Nanobody variants against the regulatory protein ArsR

The nanobody covered a surface of the Caldicellulosiruptor regulatory protein ArsR made up of a helix end and the loop following it, with strands on one side and an acidic stretch and further helices on the other. All structures and effects on binding were computed with a predictive model, and none was measured.

Target sequence: MTRLNEILYALSDTTRLRILNILAHREQNVSSLVHLIQESQPKVSRHLAYLKNVGLIEARNHAQKRIYSIKEDVFEKYPFLKALIQDLAKVDIFANDLRLLSSLS

Starting nanobody: QLQLQESGPGLVKPSETLSLTCTVSGGYINGGAALWSWIRQPPGKGLEWIGHIGFGESTKYNPSLENRVTISVDTSKNQFSLKLSSVTAADTAVYYCARSHQIGRSPYYFDYRGQGTLVTVSS

Residues were numbered sequentially along each chain, without an antibody scheme. Each trial was compared with the current lead, initially the starting nanobody.

Trial 1. Gly104 to Asp changed a CDR3 residue whose backbone hydrogen-bonded to target Arg26 and to the backbone of Glu27. The modelled interaction got weaker. The variant could not be placed reliably, perhaps because such a close approach left little room for a side chain, especially an acidic one beside Glu27.

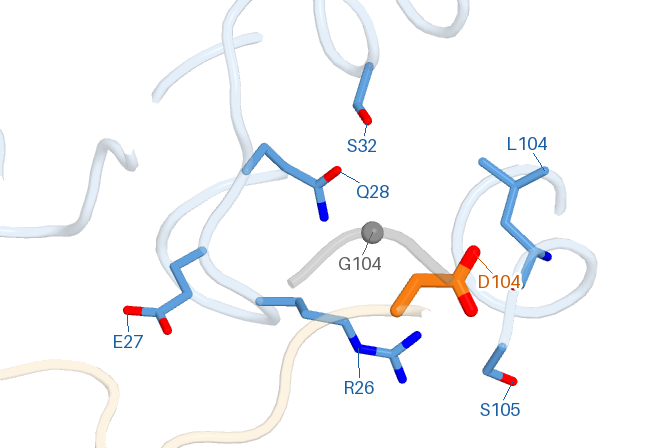
Gly104 to Asp, with the old residue gray, the new one orange and target residues, including Arg26 and Glu27, blue. Only one of the repeated predictions is pictured each time, with dashes for its possible hydrogen bonds; the text goes by what most predictions agree on, which may be fewer bonds.

Trial 2. Ile103 to Leu altered the CDR3 side chain lying against target Glu27, His62 and Ile67. The result was a predicted loss, with no dependable binding geometry. Since these side chains match in size and differ in branching, shape probably mattered beyond hydrophobicity.

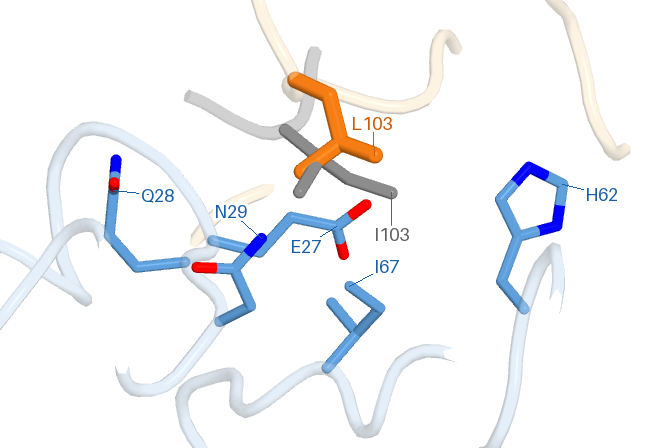
Ile103 to Leu beside target Glu27, His62 and Ile67.

Trial 3. Gly27 to Tyr put a ring at a CDR1 position that had only grazed target Glu72. It was computed to be strongly unfavorable, and the nanobody's placement became uncertain. The loop may have needed glycine's small size or backbone freedom.

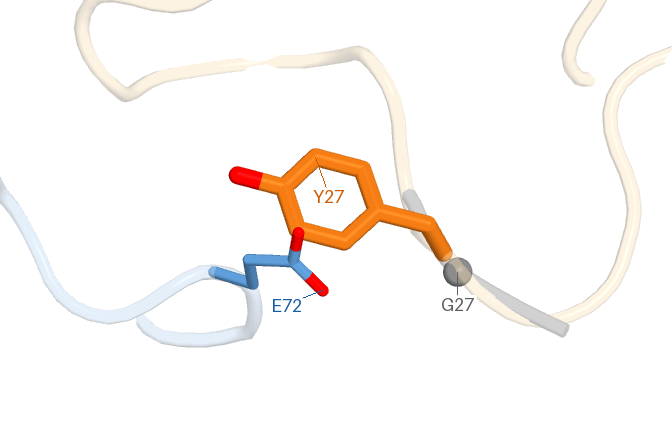
Gly27 to Tyr, overlaid on the earlier design's pose, near target Glu72.

Trial 4. Ser100 to Ala removed a hydroxyl from a CDR3 residue with no persistent target contact. The modelled interaction got stronger, and the variant became the current lead. Alanine made no lasting contact either, so the contacts did not explain the result; an effect on loop shape was possible.

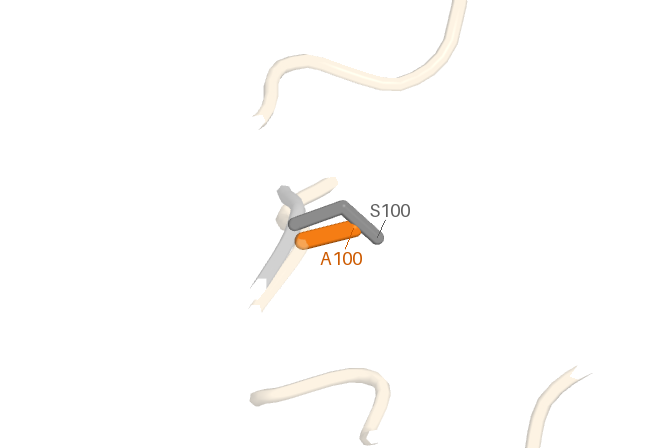
Ser100 to Ala, with no target residue near enough to be drawn.

Trial 5. Tyr28 to Lys in CDR1 was paired with Ser106 to Asp in CDR3. The tyrosine had rested on target Glu72, Asp73 and Glu76, while the serine had no regular partner. The pair gave a predicted gain and was carried forward. Lys28 formed a salt bridge with Glu76, binder Asn30 lost its hydrogen bond to that residue, and Asp106 remained unengaged. A positive charge plausibly suited the acidic patch, but neither replacement was tested alone.

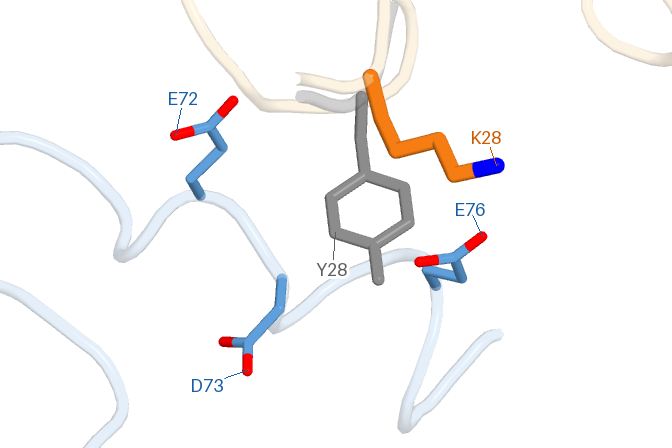
Tyr28 to Lys beside target Glu72, Asp73 and Glu76.

Trial 6. Ile103 to His placed a polar ring where isoleucine touched target Glu27, Gln28, His62 and Ile67. This was expected to hurt binding. Histidine kept only Glu27 and Ile67, and in CDR1, Asn30 lost its hold on target Lys82 and Ala33 its contact with target His25. A poorer fit in CDR3 may have shifted the whole nanobody.

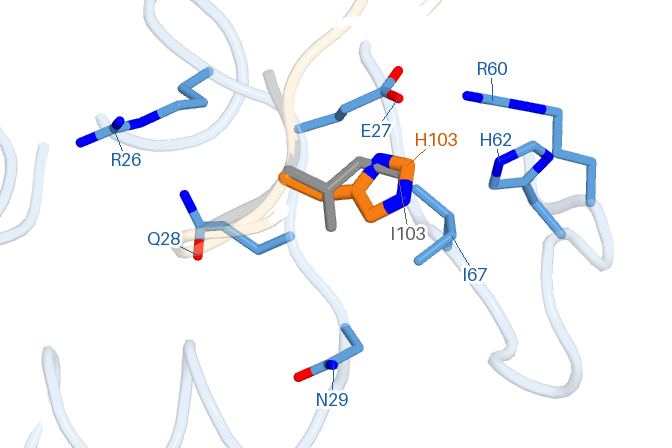
Ile103 to His among target Glu27, Gln28, His62 and Ile67.

Trial 7. Lys28 to Asp reversed the charge of the binder residue paired with target Glu76. A large predicted loss followed, and no reliable arrangement emerged. Repulsion from the acidic patch, in place of a salt bridge, was the likely cause.

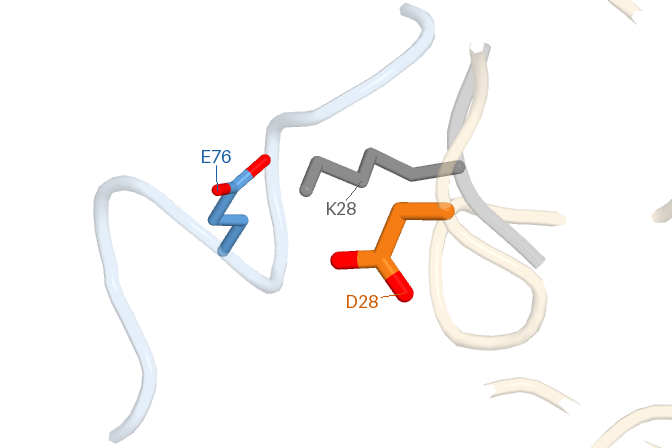
Lys28 to Asp near target Glu76.

Trial 8. Arg105 to Lys exchanged basic side chains at a CDR3 position resting on target Leu104. Predicted binding was essentially unchanged, and the current lead kept arginine. Lysine made the same contact, suggesting that either long, positively charged side chain could serve.

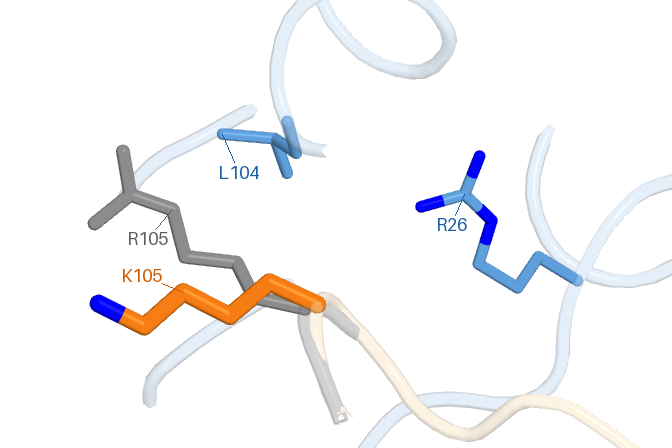
Arg105 to Lys near target Arg26 and Leu104.

Trial 9. Lys28 to Tyr, Gly56 to Leu and Arg105 to Ile were made together. Lys28 had bridged to target Glu76, Gly56 in CDR2 had skimmed target Gln86, and Arg105 had touched target Leu104. The combination was computed to be favorable and became the current lead. Tyr28 again covered Glu72, Asp73 and Glu76, Leu56 lay against target Lys82 and Gln86, and Ile105 retained Leu104. Binder Asn30 regained its hydrogen bond to Glu76, while binder Phe55 lost contact with Gln86 and binder Gln102 lost a backbone hydrogen bond with target Glu27. Leucine's added packing may have contributed, although its effect was not isolated.

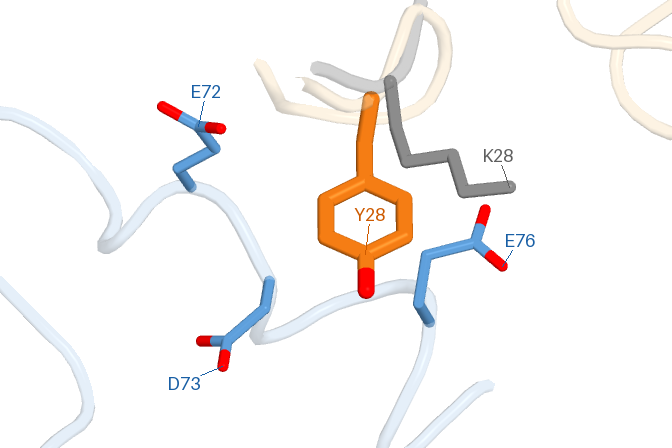
Lys28 to Tyr beside target Glu72, Asp73 and Glu76.

Trial 10. Tyr28 to Phe removed the hydroxyl from the ring on the target's acidic patch, and Gly104 to Ser added a side chain where the binder backbone bonded to target Arg26 and Glu27. The modelled interaction got much weaker, leaving no trustworthy structure. Trial 1 made the missing glycine a reasonable suspect, but the hydroxyl could also have mattered.

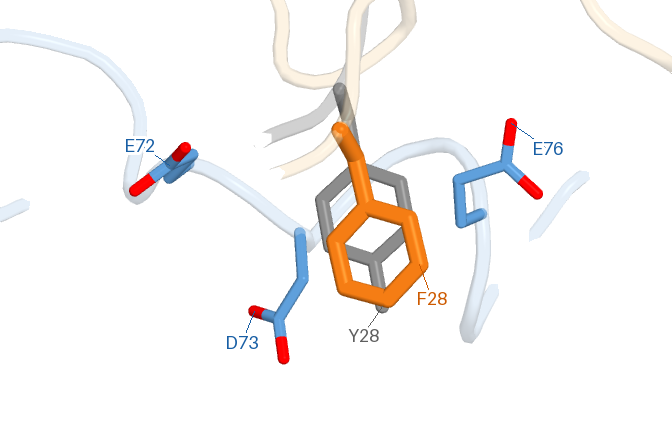
Tyr28 to Phe beside target Glu72, Asp73 and Glu76.

Trial 11. Arg99 to Tyr and Tyr109 to Asn changed both ends of CDR3. Arg99, salt-bridged to target Glu72 in the starting design, now only brushed it; Tyr109 hydrogen-bonded to target Arg60 and leaned on His62. Together the replacements were expected to hurt binding badly. The complex was too uncertain to assign new contacts, and either the removal of one ring or the addition of the other could have been responsible.

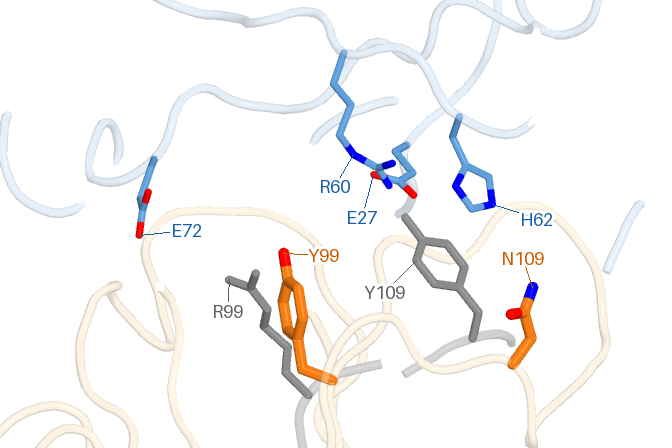
Arg99 to Tyr and Tyr109 to Asn with target Glu27, Arg60, His62 and Glu72.

Trial 12. Ile103 to Leu was repeated in the current lead, where isoleucine contacted target Glu27, Gln28, His62 and Ile67. This time the predicted loss was large, and the placement was again unresolved. Together with the histidine result, this suggested a site fitted to isoleucine, which branches next to the backbone.

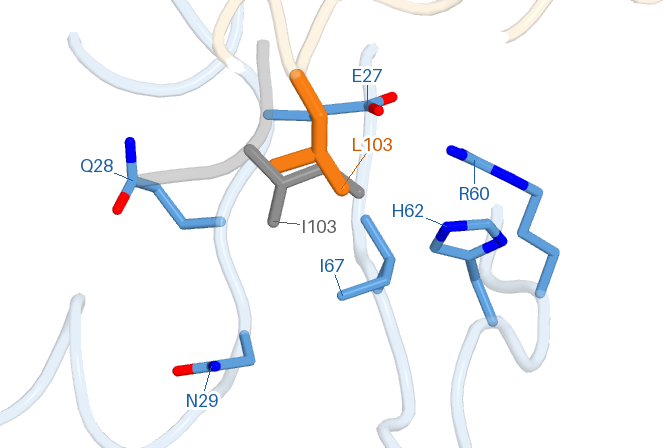
Ile103 to Leu among target Glu27, Gln28, His62 and Ile67.

Trial 13. Tyr109 to His shortened the binder side chain that reached target Arg60 and His62. It was computed to be highly unfavorable. Histidine still touched His62 but made no hydrogen bond to Arg60, and the backbone bond between binder Ala33 and target Ala24 disappeared. Tyrosine's length and hydroxyl probably helped hold this edge of the interface in position.

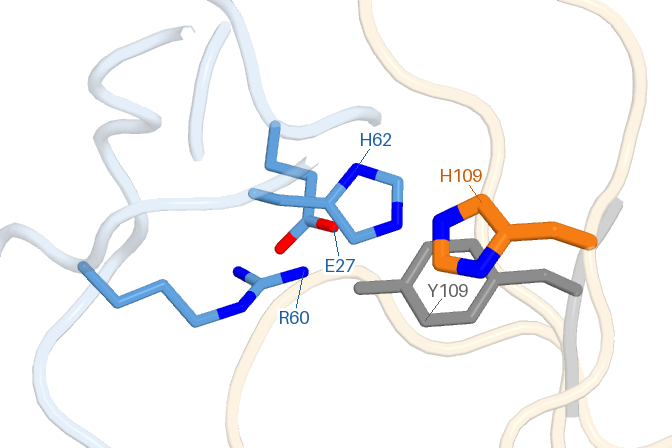
Tyr109 to His near target Glu27, Arg60 and His62.

Trial 14. Phe55 to Tyr added a hydroxyl to the CDR2 ring seated among target Ala24, His25, Phe75, Lys82 and Ile85. The modelled interaction became far weaker. The ring kept those neighbors, but binder Ala33 lost its backbone bond to Ala24. The largely nonpolar pocket may have accommodated the hydroxyl poorly, displacing the adjacent CDR1.

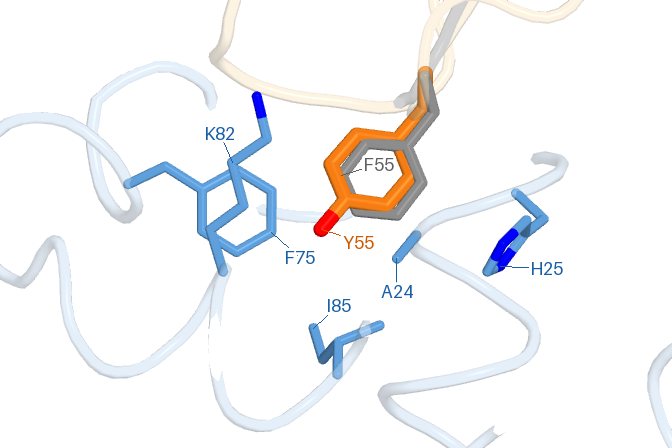
Phe55 to Tyr among target Ala24, His25, Phe75, Lys82 and Ile85.

Trial 15. Gly27 to Pro, Phe55 to Ile and Gly104 to Pro altered, respectively, the glancing contact with target Glu72, the ring in the pocket, and the backbone link to target Arg26 and Glu27. The set produced a large predicted loss and no credible placement. Proline restricts the backbone and lacks an amide hydrogen to donate, and isoleucine fills less space than phenylalanine, so any of them could have contributed.

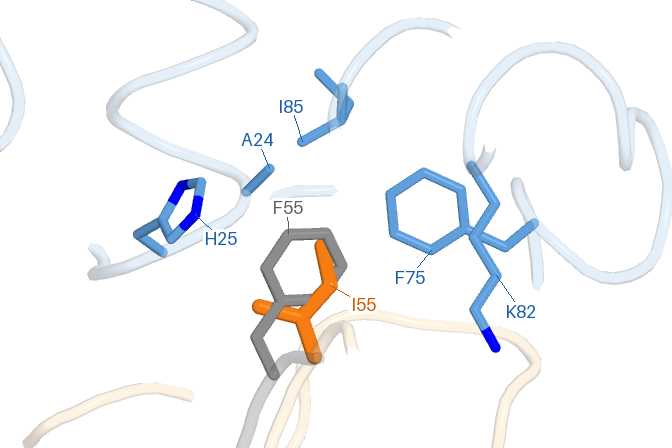
Phe55 to Ile among target Ala24, His25, Phe75, Lys82 and Ile85.

Trial 16. Ile105 to Arg returned a charge to the binder position touching target Leu104. It was expected to help binding and was retained. Arginine had the same partner, so the contacts offered no explanation. Given lysine's similar performance to arginine, length or positive charge was probably preferred, and the predicted gain in trial 9 may have come despite Ile105.

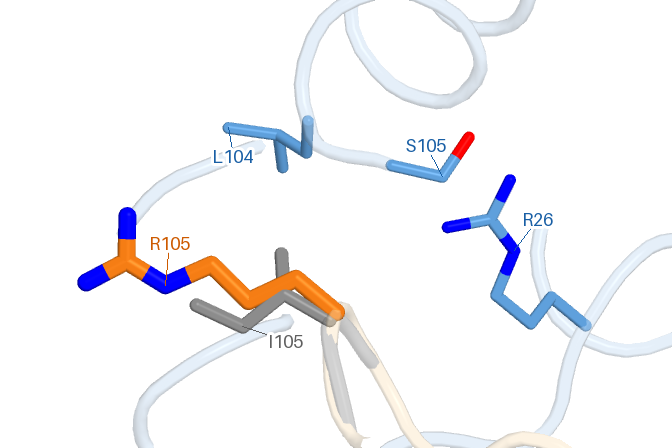
Ile105 to Arg near target Arg26, Leu104 and Ser105.

The trial 16 variant ranked best overall, with a confidently modelled interface and a large predicted gain over the start. It differed from the start by Gly56 to Leu, Ser100 to Ala and Ser106 to Asp.

Final nanobody: QLQLQESGPGLVKPSETLSLTCTVSGGYINGGAALWSWIRQPPGKGLEWIGHIGFLESTKYNPSLENRVTISVDTSKNQFSLKLSSVTAADTAVYYCARAHQIGRDPYYFDYRGQGTLVTVSS

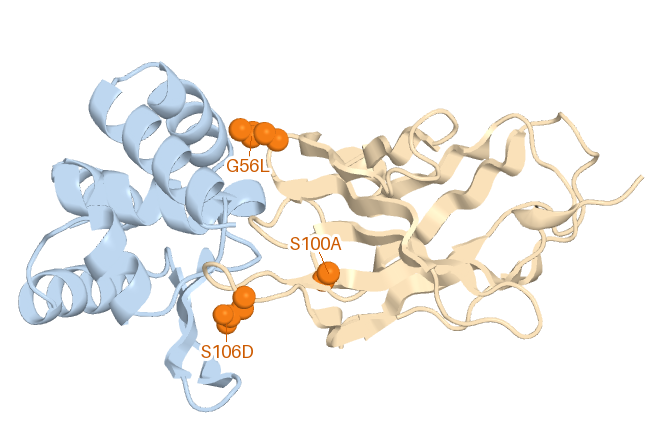
The final complex, with the target pale blue, the nanobody pale orange and side chains that differ from the start as orange spheres.

Against this target, the predictions favored a binder with Phe55 in the nonpolar pocket, Ile103 against target His62 and Ile67, and Tyr109 reaching target Arg60. They also favored preserving the backbone hydrogen bonds from binder Ala33 and Gly104 to the target's helix end and loop. Around that core, the preferred designs carried tyrosine or lysine at binder position 28, arginine or lysine at 105, alanine at 100 and, on less direct evidence, leucine at 56. The predictions argued against an acid facing the acidic patch, a hydroxyl on the pocket ring, leucine or histidine at 103, a shorter side chain at 109, and replacing either Gly27 or Gly104.